An arginine on a loop of RutF, an NADH-FMN oxidoreductase (flavin reductase) from Hyphomicrobiales, stands out at this site, with both charged and hydrophobic side chains of a 77-residue minibinder gathered around it. All structures and outcomes here are computed, based on how a prediction model judges the interface, with no laboratory measurement.

Target sequence: MDQTAAAAIDPKLFRNVMSRFASGVTVVAVQTENGVRAMTANAFLSGSLNPPLTVVSVAKRAHMHPVLSEAKTYSISFLAREQEDLSNLFAGRKVEGAKAEFFDFHGAPALEGALAHIALTPHDVHECGDHSLFLGEVRGMQAKGGTPLLYYASAYHHLATEPESTTHKVANFW

Starting binder: MTEEELRARARRILEEGIRLELANSFGAGRVEAVEDALGEEAADAFLDAQDVPASEQEGRYDRLVDFLLDALRRRQQ

Each round changes the binder and compares the variant with the best design so far.

Round 1. What happens with Glu15→Arg in helix 1 and Asn24→Glu in the following loop?

Result: The variant ranks far worse and is dropped. Originally, Glu15 forms a salt bridge with target Arg93, and Asn24 lies against target Arg15. The variant has no reliable placement. Repulsion between arginines is plausible, but the two changes cannot be separated.

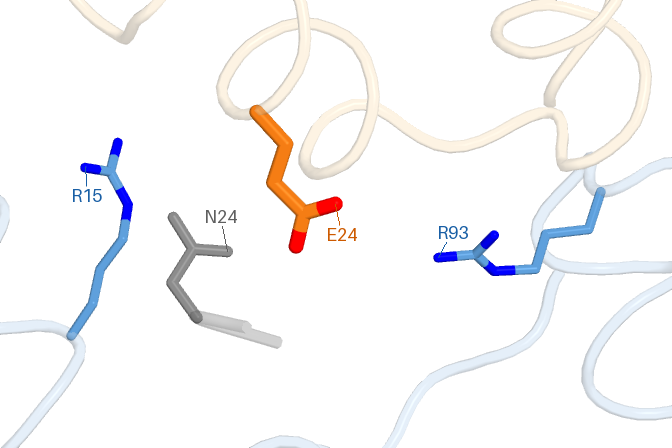
Asn24→Glu laid onto the earlier pose, with target Arg15 and Arg93; close-ups show the old side chain gray, the new orange and target residues blue. Here and below, any dashes link polar atoms that lie close in one sampled model; the discussion ignores those that don't recur across predictions.

Round 2. How do Glu15→Pro and, in helix 2, Val31→Leu fare together?

Result: They rank far worse, again without a trustworthy pose, and are discarded. Proline cannot pair with target Arg93 and may distort the helix. Leucine could also crowd target Arg61, where Val31 packs, so the cause stays open.

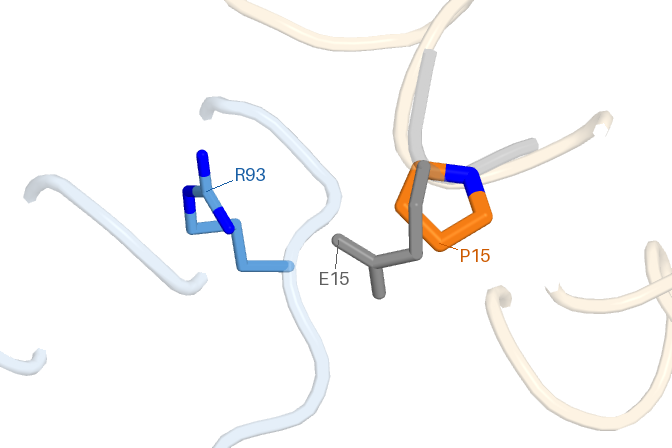
Glu15→Pro laid onto the earlier pose, with target Arg93.

Round 3. What does Leu20→Ile do in helix 1?

Result: The ranking holds level, and the starting design stays. Both isomers rest against target Arg15, which apparently accepts either branching pattern.

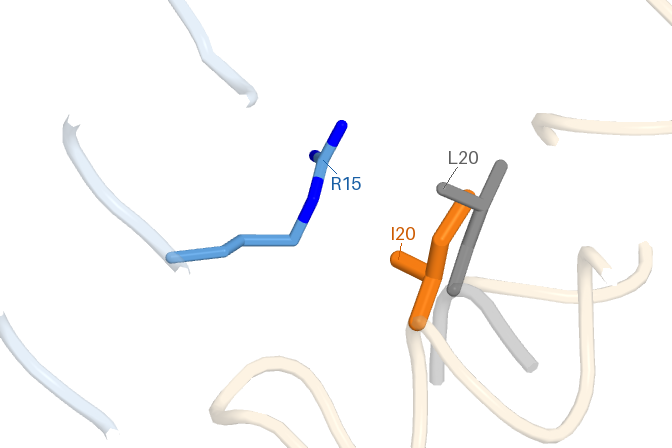
Leu20→Ile with target Arg15.

Round 4. What follows from Glu32→Arg in helix 2?

Result: It ranks about the same and is not kept. Glu32 only grazes target Arg15 and Arg61, and the arginine finds no lasting partner, so this charge probably matters little. Binder Leu22 loses its contact with target Arg93 and its hydrogen bond to target Tyr151 without evident cost.

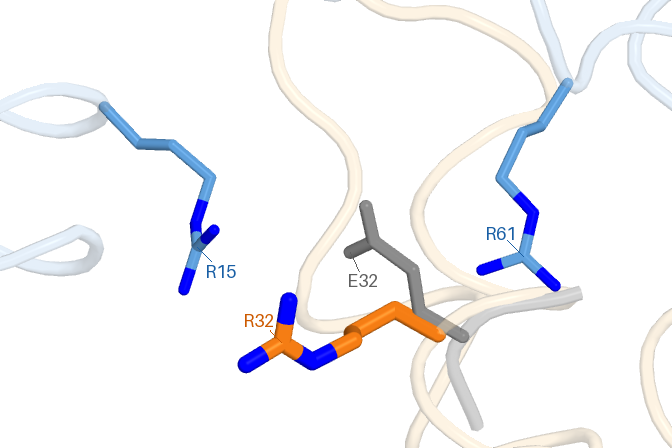
Glu32→Arg with target Arg15 and Arg61.

Round 5. How does Tyr61→Phe in helix 4 compare?

Result: The model finds it about as likely to bind, so tyrosine stays. The ring still packs on target Lys94 but leaves target Arg93, which also loses its salt bridge to binder Glu15. Neither that bridge nor the hydroxyl seems essential here.

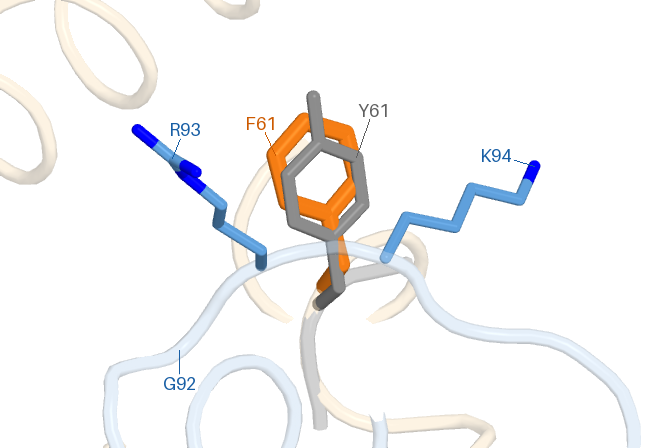
Tyr61→Phe with target Gly92, Arg93 and Lys94.

Round 6. What about Leu20→Ile together with Phe26→Gly in the loop after helix 1?

Result: The pair ranks better and is carried forward. Ile20 still meets target Arg15 and is neutral alone, which points to glycine. Position 26 gives up its contacts with target His131 but keeps its backbone hydrogen bond to target Ala59. Binder Leu22 trades target Arg93 for packing on Tyr151 and a backbone bond to Asn42, while binder Asn24 bonds to the backbone of target Ala43. A small, flexible residue may let the loop settle more closely.

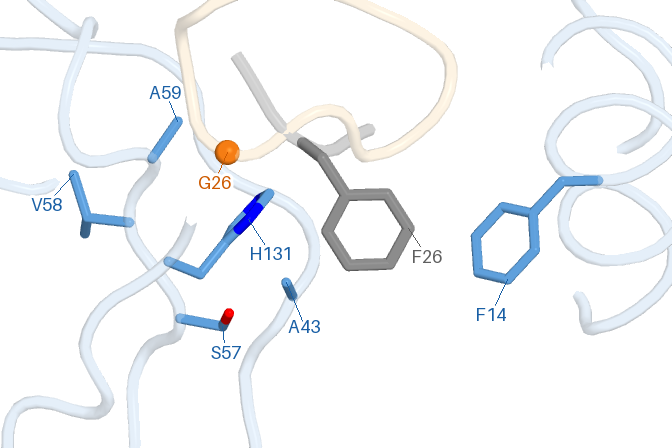
Phe26→Gly with target Phe14, Ala43, Ser57, Val58, Ala59 and His131.

Round 7. Where does Asp62→Tyr in helix 4 lead?

Result: By the model, the variant is less likely to bind, and it is dropped. Tyrosine still packs on target Lys94, but a hydrogen bond replaces the salt bridge. The lysine seems to prefer a negative partner, and a new bridge from binder Glu32 to target Arg15 does not compensate.

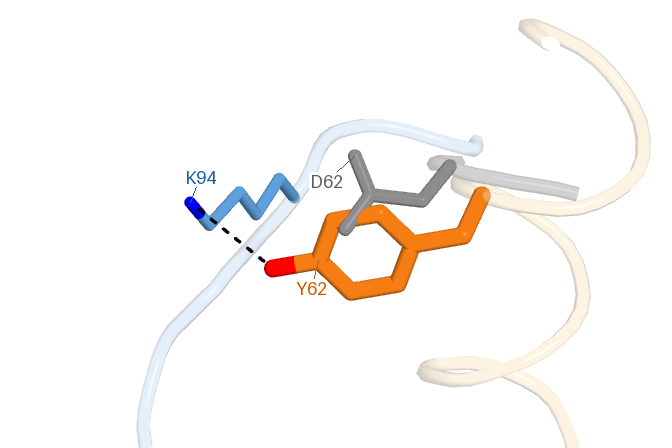
Asp62→Tyr with target Lys94.

Round 8. What is the effect of Glu35→Asp in helix 2?

Result: The ranking barely moves, and glutamate remains. The shorter acid still pairs with target Arg61, suggesting some latitude in length. The binder loop's hydrogen bonds to target Asn42 and Ala43 disappear without a clear penalty.

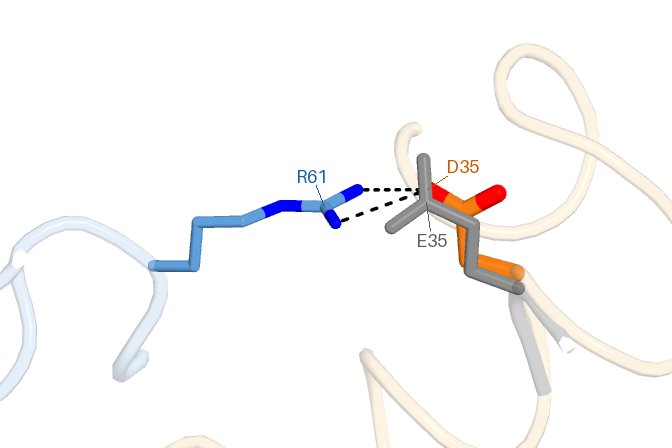
Glu35→Asp with target Arg61.

Round 9. How does the model judge Ala28→Arg in helix 2?

Result: It ranks worse and is set aside. Alanine only brushes target Ala59, Arg61 and Ala62, whereas arginine packs on Ala59 and forms a salt bridge with target Asp130. Binder Glu32 also pairs with target Arg15, while binder Asn24 loses its bond to target Ala43. The added contacts do not explain the decline, though a bulky cation beside target Arg61 might.

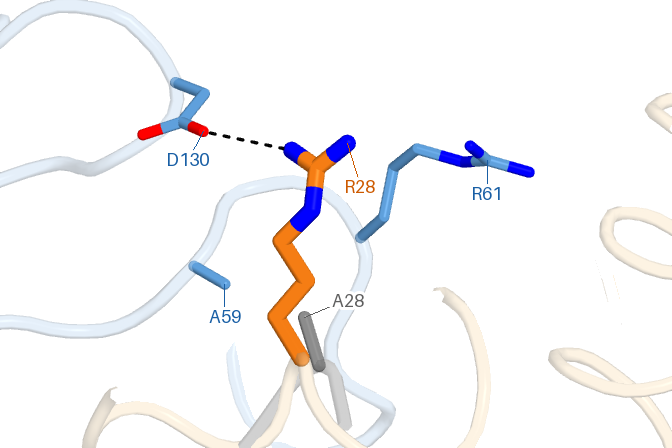
Ala28→Arg with target Ala59, Arg61 and Asp130.

Round 10. What comes of Leu22→Trp in the loop, with Arg30→Lys in helix 2?

Result: The pair ties, roughly, with the best design so far and is not adopted. Tryptophan keeps leucine's packing on target Ala91 and Tyr151 and extends to Val25, Thr40 and Tyr156, but loses the backbone bond to target Asn42. Lysine, like arginine, bonds to the backbone of target Ala91. There seems to be room for a large ring, although the changes could offset each other.

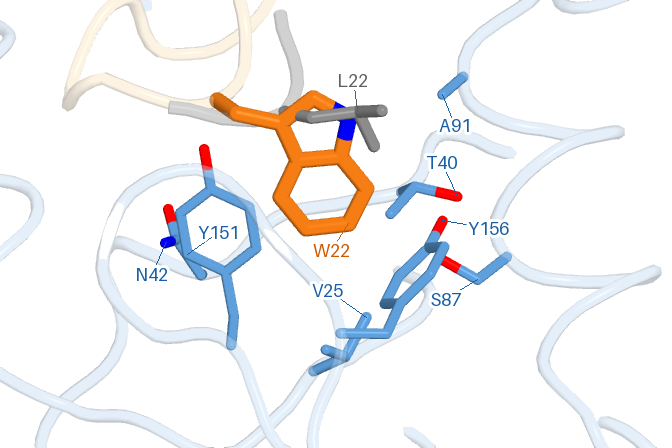
Leu22→Trp with target Val25, Thr40, Asn42, Ser87, Ala91, Tyr151 and Tyr156.

Round 11. What does Arg30→Gln do on its own?

Result: It ranks better and joins the design. Glutamine preserves the hydrogen bond to the backbone of target Ala91. Elsewhere, binder Gln57 bonds to the backbone of target Leu89, and binder Leu47 leaves target Arg61. A neutral donor may suit this arginine-rich surface better than a positive one.

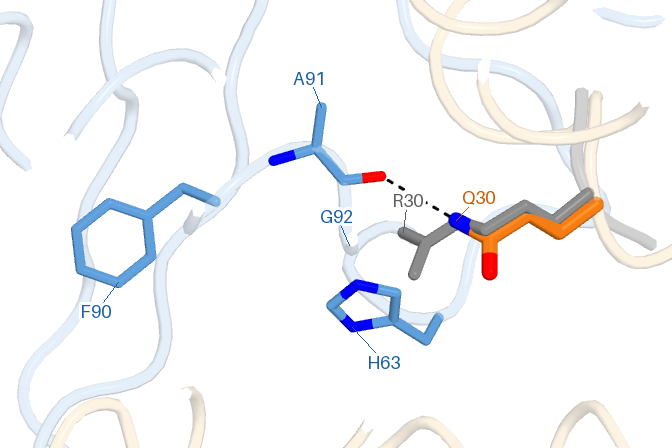
Arg30→Gln with target His63, Phe90, Ala91 and Gly92.

Round 12. How does Val52→Asp fare in the loop before helix 4?

Result: The ranking falls, so valine stays. Valine hardly reaches target Arg37, while aspartate bonds to it through the backbone without forming a salt bridge. Binder Arg60 also gains a hydrogen bond to target His63. These contacts leave the decline unexplained.

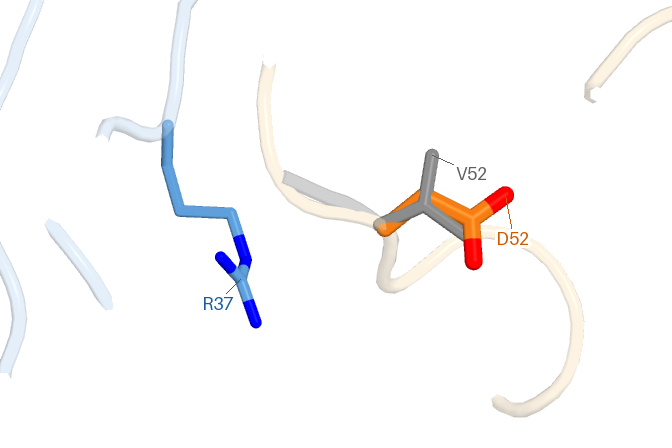
Val52→Asp with target Arg37.

Round 13. What happens with Ala23→Glu in the loop after helix 1?

Result: The model rates binding as more likely, and the change is kept. Alanine makes only glancing contact with target Arg15 and Tyr151. Glutamate packs along Arg15 and hydrogen-bonds to target Ser154. Its reach probably helps, and its charge may suit the arginine, though no salt bridge appears.

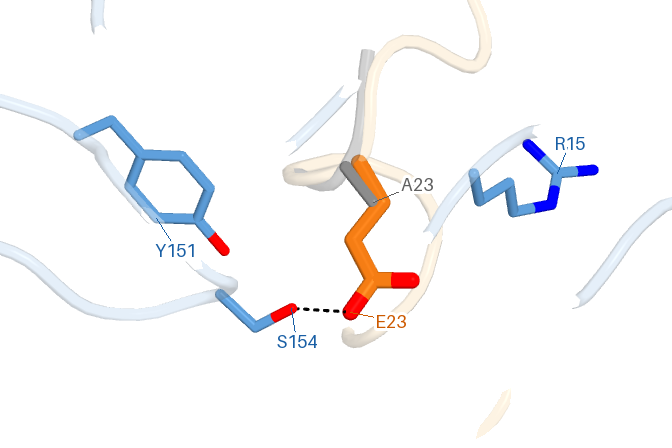
Ala23→Glu with target Arg15, Tyr151 and Ser154.

Round 14. What follows from Gln57→Ala in helix 4?

Result: This variant ranks better and becomes the best design so far. Alanine gives up the hydrogen bond to the backbone of target Leu89 but still packs on Leu89 and Phe90. Binder Glu58 gains contact with target Glu96, while binder Leu47 loses target Ala62. A small, helix-favoring side chain may fit this hydrophobic patch more comfortably.

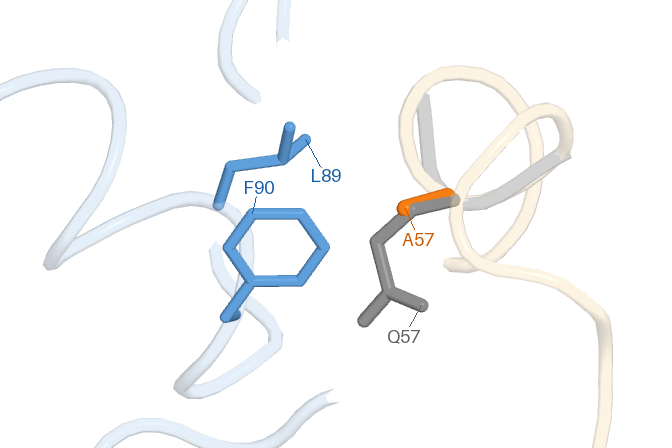
Gln57→Ala with target Leu89 and Phe90.

Round 15. How do Glu23→Gln and Tyr61→Ser compare?

Result: Together they rank far worse and are rejected. Glutamine keeps the contacts with target Arg15 and Ser154 but lacks the charge. Serine touches only target Lys94, losing Arg93, as phenylalanine does without penalty. Binder Leu22 also loses packing on target Thr40, Asn42 and Tyr156, despite new contacts elsewhere. The missing charge, the missing ring or both could be responsible.

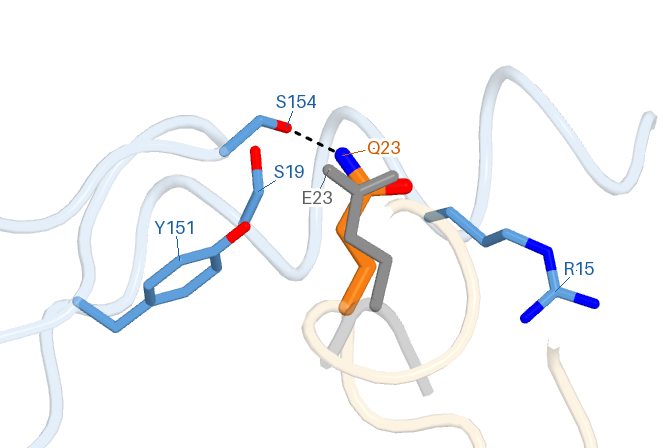
Glu23→Gln with target Arg15, Ser19, Tyr151 and Ser154.

Round 16. What is the effect of Leu22→Val?

Result: Predicted binding becomes less likely, and leucine is retained. Leucine packs among target Thr40, Asn42, Tyr151 and Tyr156, with a backbone bond to Asn42, whereas valine holds no consistent contact. Binder Glu15, Val31 and Asp62 also lose contacts with target Arg93, Arg61 and Lys94, respectively. Valine is probably too short to anchor the loop.

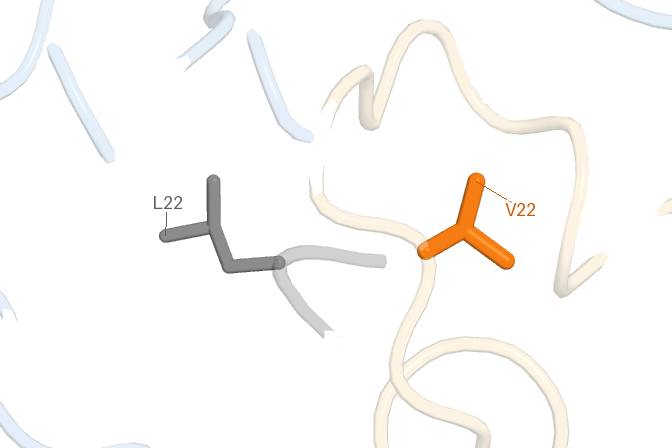
Leu22→Val, with the old binder laid onto the new pose and no target residue near enough to draw.

Round 17. What about Gly26→Tyr and its neighbor Gly27→Trp?

Result: The variant ranks far worse and is not kept. Position 26 exchanges its backbone bond with target Ala59 for packing on Ala91. Gly27 scarcely meets target Met39 and Ala62, while tryptophan presses on both, plus His63 and Phe90 through Gly92, and bonds to the Phe90 backbone. Binder Leu22 loses its packing on target Thr40 and its bond to Asn42, and binder Glu15 its salt bridge. The rings probably displace the loop, though neither can be blamed alone.

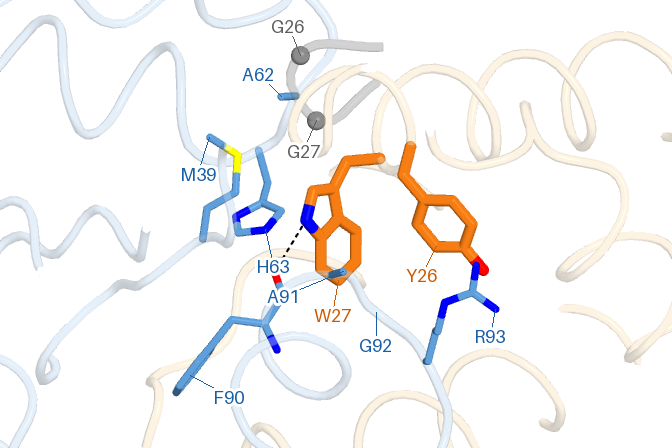
Gly27→Trp and Gly26→Tyr with target Met39, Ala62, His63, Phe90, Ala91, Gly92 and Arg93.

The overall best design comes from round 14 and carries Leu20→Ile, Ala23→Glu, Phe26→Gly, Arg30→Gln and Gln57→Ala. It ranks far better than the start, and its predicted interface is confident.

Final binder: MTEEELRARARRILEEGIRIELENSGGAGQVEAVEDALGEEAADAFLDAQDVPASEAEGRYDRLVDFLLDALRRRQQ

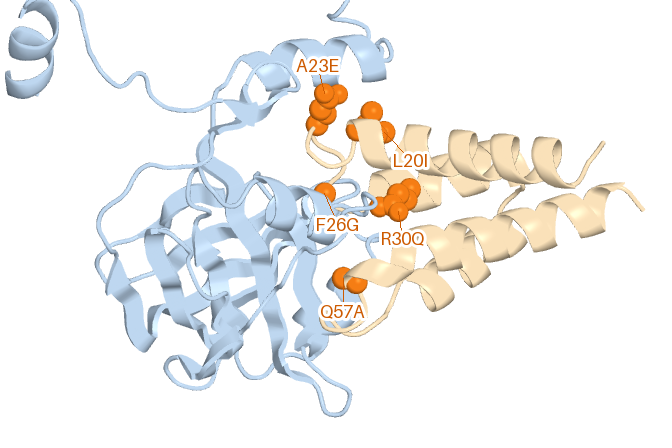
The final complex, with the target pale blue, the binder pale orange and side chains that differ from the start as orange spheres.

The predictions favor a binder loop that fits closely against the target. Position 22 needs a hydrophobic side chain long enough to reach target Tyr151 and Tyr156, position 23 does well with glutamate beside target Arg15 and Ser154, and position 26 prefers glycine, bonded through its backbone to target Ala59. In the helices, the model favors a neutral hydrogen-bond donor at 30 for target Ala91, alanine at 57 against target Leu89 and Phe90, and an acid at 62 for target Lys94. Either aromatic ring tried serves at 61, as does either acid at 35.

Binder Asp51 pairs with target Arg37, and binder Ala54 sits against target Val36, Phe90 and Phe102, though neither is varied. The predictions argue against valine at 22, arginine at 28, aspartate at 52, tyrosine at 62 and paired bulky rings at 26 and 27. They also counsel caution in replacing Glu15 or removing the ring at 61, each tested only alongside another change.